# Refining a nanobody against ribosomal protein uL13

The target was large ribosomal subunit protein uL13 from Euryarchaeota: MIVVDATGLVLGRLASVAAKSLLAGEEVKIVNAEKALITGGRDSIFEDYGQTRARGHKERGPYFPRRPEMILKRTVRGMLPYKMRRGRDAFSRLRIYVGIPRELKGMPLEQPAAAKMRTESNNRYIELGALSRRLGANF

The starting binder was a 115-residue nanobody: QLQLVESGGGLVQAGGSMRLSCAASRNIVYYFMGWHRQAPGKQRELVAKIIEEVPIYADSVKGRFTISRDNTKNTVYLQMNSLKVEDTAVYYCAAESLIGFGDYWGQGTQVTVSS

Residues are numbered sequentially along each chain, not by an antibody scheme. All structures and outcomes here were computed, and none was tested experimentally.

The site was largely helical. The nanobody's first binding loop, CDR1, lay against target Ile38, Ile45, Thr75, Gly78 and Met79. CDR2 met the target around Gly12, Arg13 and Met79, while CDR3 reached target Arg66, Ile71, Arg74, Thr75 and Leu135. Each trial was made in, and compared with, the best design so far, called the parent.

## Trial 1: Leu98→Tyr

The prediction for Leu98→Tyr was a large setback. In the parent, this CDR3 leucine rested against target Thr75. With tyrosine, the binder could not be placed reliably, so there were no new contacts to read. The larger ring may not have fitted the space, and leucine was kept.

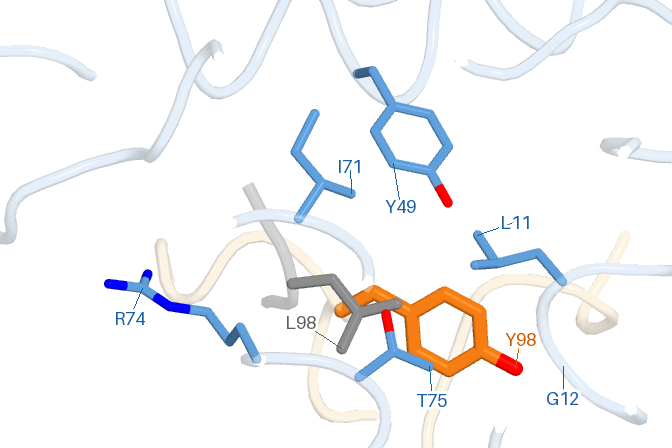
Leu98→Tyr near target Ile71, Arg74 and Thr75, with the old side chain gray, the new one orange and target residues blue. The close-ups each come from a single predicted structure, whose polar contacts are dashed; the text goes by what most predictions agree on, which may be fewer bonds.

## Trial 2: Ile99→Tyr

Ile99→Tyr was modeled next, and it appeared to impair binding severely. The CDR3 isoleucine had packed against target Arg66, Ile71 and Leu135, with a backbone hydrogen bond to Arg66. The variant had no trustworthy bound arrangement, suggesting that this partly hydrophobic patch suited a compact aliphatic group better than a bulky phenol. The parent stood.

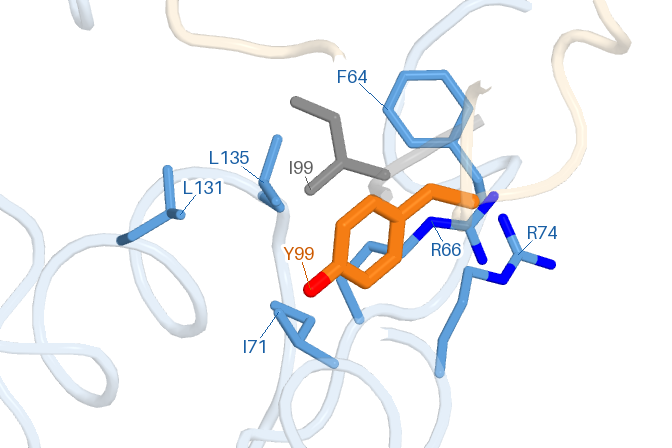
Ile99→Tyr, overlaid on the parent's pose, near target Arg66, Ile71 and Leu135.

## Trial 3: Gly102→Asp

According to the model, Gly102→Asp increased binding. Neither residue at this CDR3 position touched the target consistently, so contacts did not explain the gain. Aspartate might have restrained the loop or complemented the target's nearby positive charges. The variant became the parent.

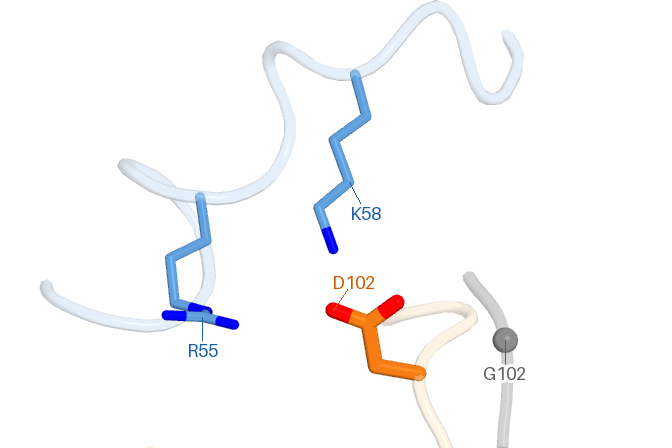
Gly102→Asp with target Arg55 and Lys58.

## Trial 4: Tyr30→Leu

With Tyr30→Leu, predicted binding rose. The CDR1 tyrosine had contacted target Ile38, Ile45 and Leu131. Leucine kept Ile38 and Leu131 and added target Tyr49, while binder Val29 took over the contact with Ile45. A smaller nonpolar side chain probably let the loop settle better on this hydrophobic surface. The substitution was carried forward.

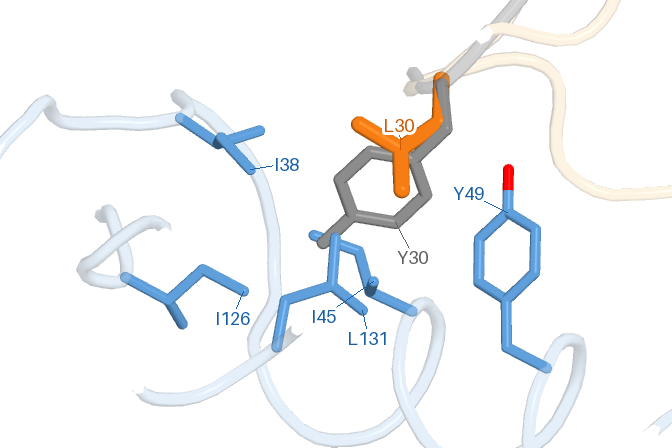
Tyr30→Leu among target Ile38, Ile45, Tyr49 and Leu131.

## Trial 5: Tyr104→Arg

Tyr104→Arg, placed in the parent, left computed binding about where it was. This CDR3 position made no lasting target contact before or after, which may be why adding a charge mattered little. Tyrosine stayed.

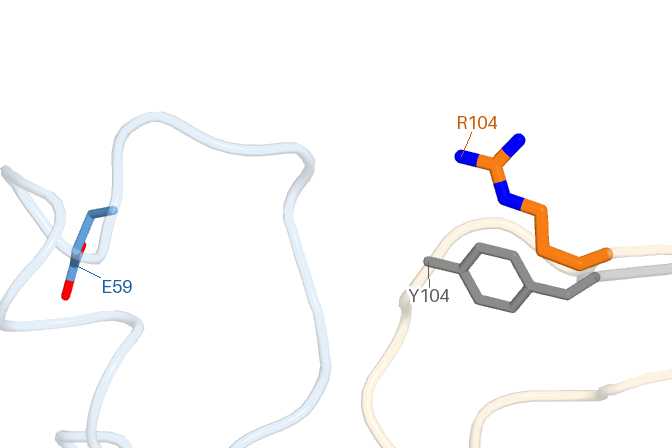
Tyr104→Arg with target Glu59.

## Trial 6: Leu98→Phe

For Leu98→Phe, the computed result was a major setback. Leucine's contact with target Thr75 gave way to ring contacts with target Leu11 and Ile71. Elsewhere, binder Ile51 met target Met79, and binder Phe101 met target Tyr49, but new contacts did not mean a better fit. Taken with the tyrosine result, this pointed to aromatic bulk as the problem, rather than the hydroxyl. The variant was dropped.

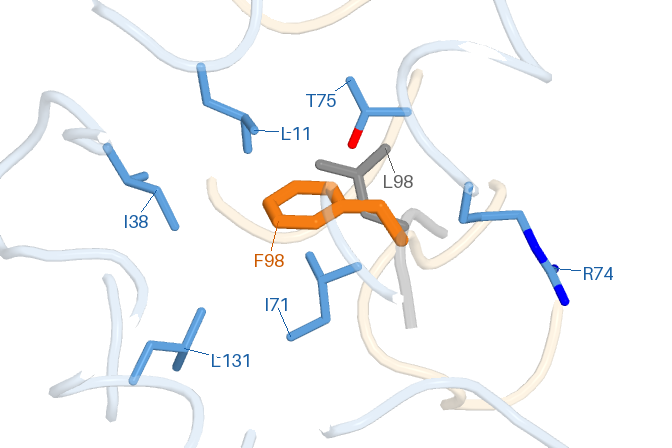
Leu98→Phe near target Leu11, Ile71 and Thr75.

## Trial 7: Phe32→Trp

When modeled, Phe32→Trp appeared to leave binding essentially unaffected. In CDR1, tryptophan kept phenylalanine's contacts with target Gly78 and Met79 but lost Thr75. Binder Asn27 and Val29 gained hydrogen bonds to target Tyr49, while binder Val54 parted from target Arg13. Gains and losses may have cancelled, and phenylalanine was retained.

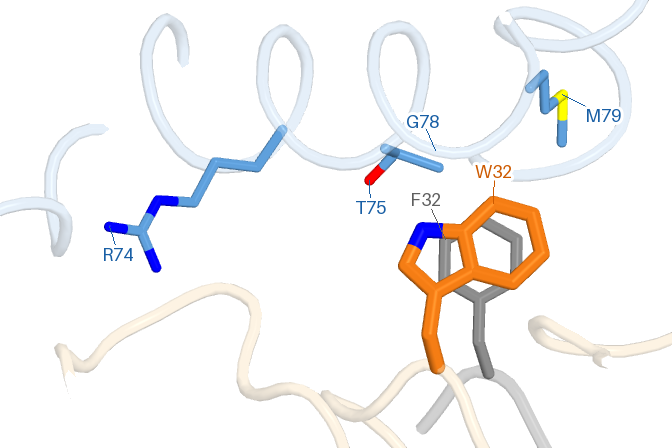
Phe32→Trp beside target Thr75, Gly78 and Met79.

## Trial 8: Phe101→Ile

The model indicated that Phe101→Ile made little difference to binding. The CDR3 phenylalanine had leaned on target Phe64, and isoleucine touched both Tyr63 and Phe64. An aromatic ring seemed unnecessary here. The parent was unchanged.

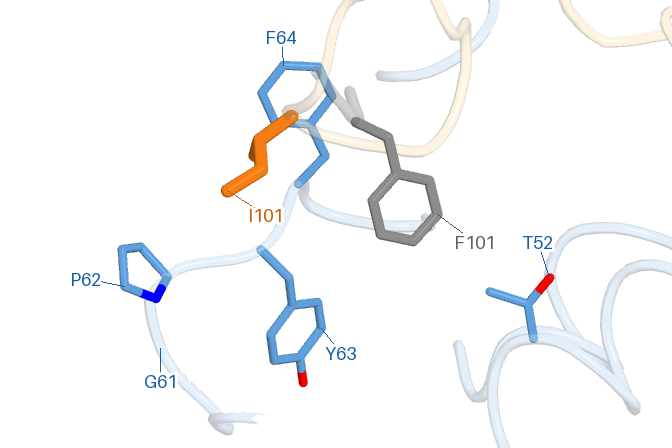
Phe101→Ile near target Tyr63 and Phe64.

## Trial 9: Phe32→Ser

Given Phe32→Ser, predicted binding dropped sharply. Serine held none of the ring's contacts with target Thr75, Gly78 and Met79, and the binder shifted. Binder Leu30 lost target Ile38, binder Leu98 lost target Thr75, and binder Glu52 lost its hydrogen bond to the backbone of target Thr39. Since tryptophan had been tolerated, a broad hydrophobic side chain here probably helped seat all three loops. Serine was rejected.

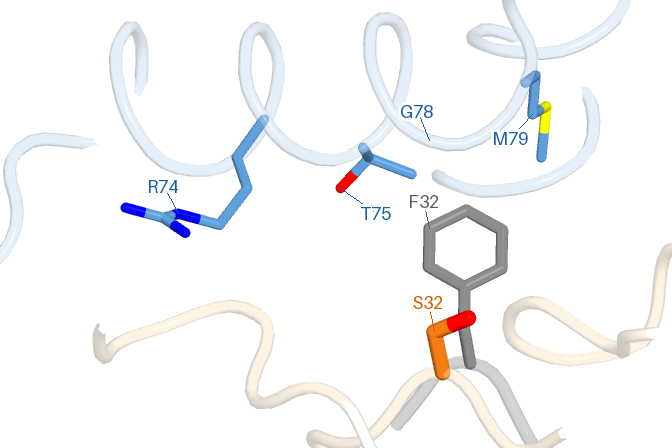
Phe32→Ser beside target Thr75, Gly78 and Met79.

## Trial 10: Ser97→Asp

Introduced into the parent, Ser97→Asp left expected binding much as it was. The CDR3 serine's backbone had hydrogen-bonded to target Arg74, whereas aspartate only grazed target Tyr49 and Arg74, forming no salt bridge. Binder Ile99 gained packing against target Arg66, and binder Val54 lost target Gly12. The substitution was not kept.

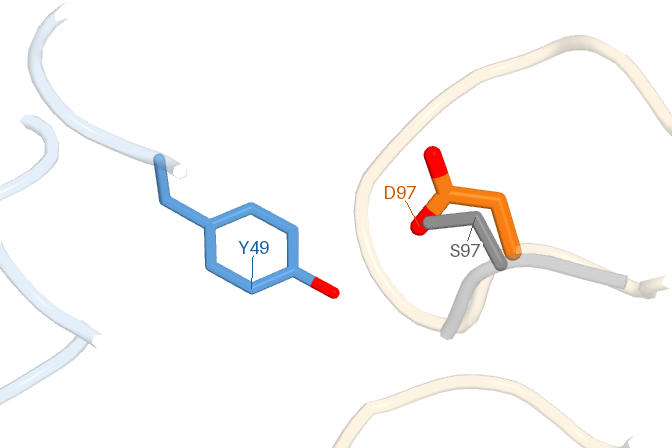
Ser97→Asp with target Tyr49.

## Trial 11: Glu53→Asp, Val54→Leu and Gly100→Thr

Together, Glu53→Asp, Val54→Leu and Gly100→Thr were a predicted improvement. In CDR2, the shorter Asp53 gave up glutamate's salt bridge to target Arg13 and merely brushed Arg13 and Arg118. Leu54 covered target Gly12, Arg13 and Met79, as valine had. In CDR3, glycine had scarcely reached target Pro65 and Arg74, but Thr100 packed against target Thr52 and Tyr63, and its backbone hydrogen-bonded to Arg66.

Binder Glu52 traded its hydrogen bond to the target backbone at Thr39 for one at Arg13 and gained packing against Gly12. Binder Phe101 gained target Arg66, while binder Val29 and Ile99 lost target Ile45 and Tyr49, respectively. Fuller packing may have helped, but no substitution was tried alone, so none can take the credit. All three entered the parent.

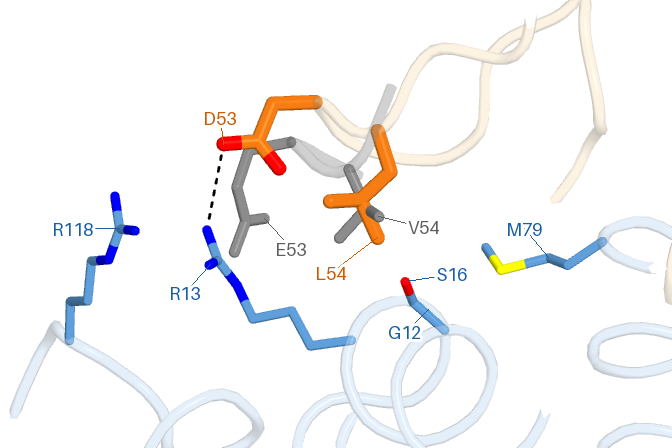
Val54→Leu and Glu53→Asp near target Gly12, Arg13, Met79 and Arg118.

## Trial 12: Phe101→Trp

As modeled, Phe101→Trp seemed to have little effect on binding. In this parent, phenylalanine lay against target Arg66, Met70 and Arg74. Tryptophan lost Arg66 but added target Pro65 and Arg77. Target Arg74 also gained a salt bridge with binder Glu96 and packing from binder Leu98, while binder Leu54 lost target Met79. The rearrangement brought no clear benefit, and phenylalanine remained.

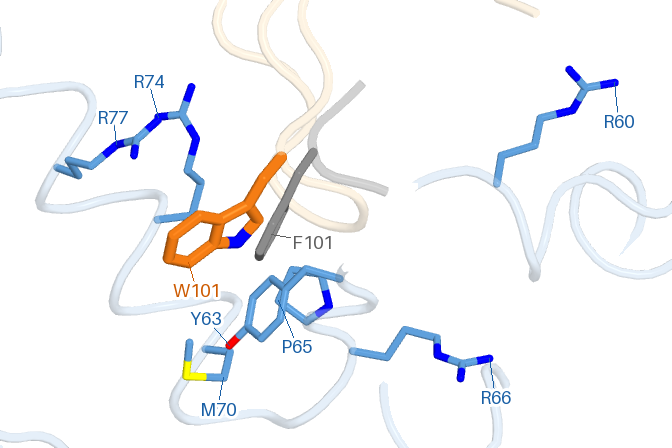
Phe101→Trp among target Pro65, Arg66, Met70, Arg74 and Arg77.

## Trial 13: Phe101→Gly

According to the model, Phe101→Gly left binding roughly unchanged. The ring's packing against target Arg66, Met70 and Arg74 vanished, leaving a glancing contact with Arg74. Binder Thr100 also lost its backbone hydrogen bond to target Arg66. However, the backbones of binder Leu98 and Ile99 bonded to target Arg74, and Ile99 packed against target Arg66. The loop apparently compensated for the missing ring. The parent was retained.

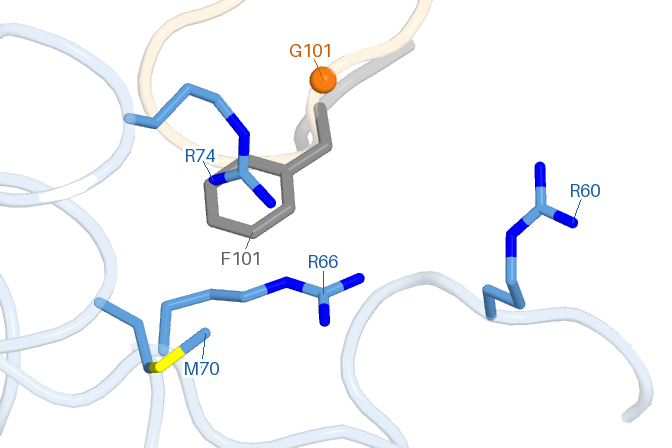
Phe101→Gly near target Arg66, Met70 and Arg74.

## Trial 14: Asp102→Gln

With Asp102→Gln, computed binding stayed level. Neither side chain engaged the target steadily. Because neutral glutamine did about as well, the earlier gain here probably owed more to replacing flexible glycine than to adding charge. Aspartate was kept.

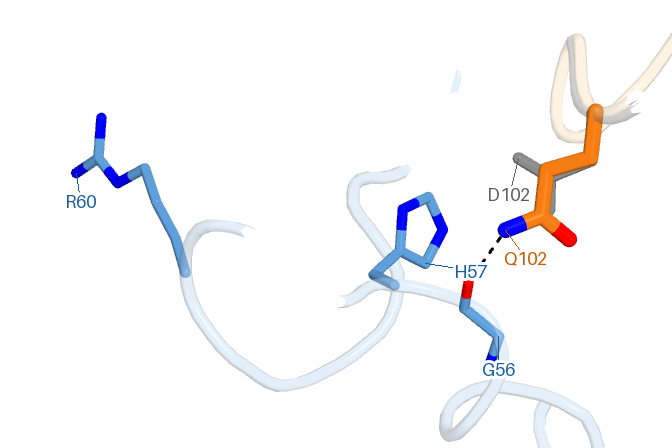
Asp102→Gln with target Gly56, His57 and Arg60.

## Trial 15: Asp53→Lys

Asp53→Lys, placed in the parent, hardly shifted predicted binding. Aspartate had only skimmed target Arg13 and Arg118, and lysine made no persistent contact. Tolerance of a charge reversal suggested that this position contributed little. The parent stood.

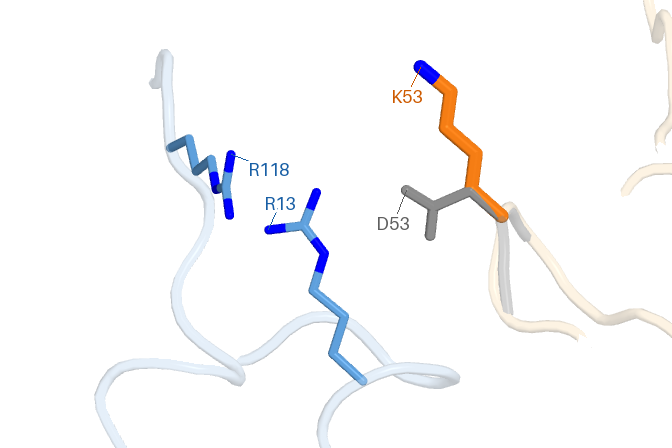
Asp53→Lys with target Arg13 and Arg118.

## The resulting design

The best design came from trial 11: QLQLVESGGGLVQAGGSMRLSCAASRNIVLYFMGWHRQAPGKQRELVAKIIEDLPIYADSVKGRFTISRDNTKNTVYLQMNSLKVEDTAVYYCAAESLITFDDYWGQGTQVTVSS

It carried Tyr30→Leu, Glu53→Asp, Val54→Leu, Gly100→Thr and Gly102→Asp. It was predicted to be far better than the start, with a confidently modeled interface.

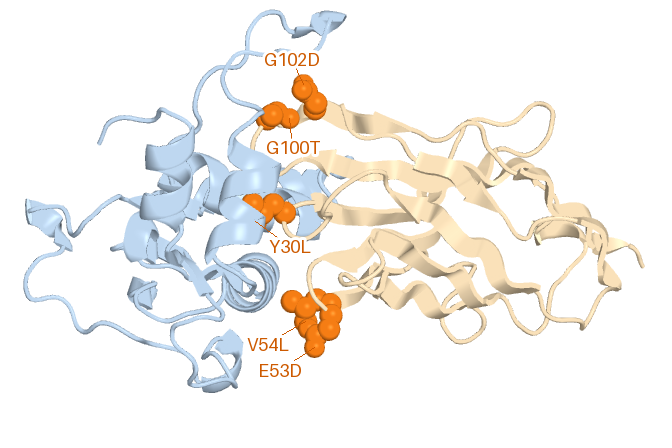
The final complex, with the target pale blue, the binder pale orange and side chains that differ from the start as orange spheres.

## What this target wants from a binder

The predictions favored a hydrophobic core of binder Phe32, Leu98 and Ile99. Position 32 suited a large aromatic group over target Gly78 and Met79. Positions 98 and 99 suited branched aliphatic groups, the first against target Thr75 and the second against target Tyr63, Ile71 and Leu135.

Around that core, they favored leucine over tyrosine at binder position 30, against target Ile38 and Tyr49, and aspartate or glutamine over glycine at 102. Binder Asp53, Leu54 and Thr100 were favored as a set. Binder Lys49 and Glu52 hydrogen-bonded to the target backbone, although neither was varied.

The substitutions tried singly at binder positions 53, 97, 101 and 104 made little predicted difference. The choices to avoid, by these predictions, were aromatic rings at 98, tyrosine at 99 and a small polar residue such as serine at 32.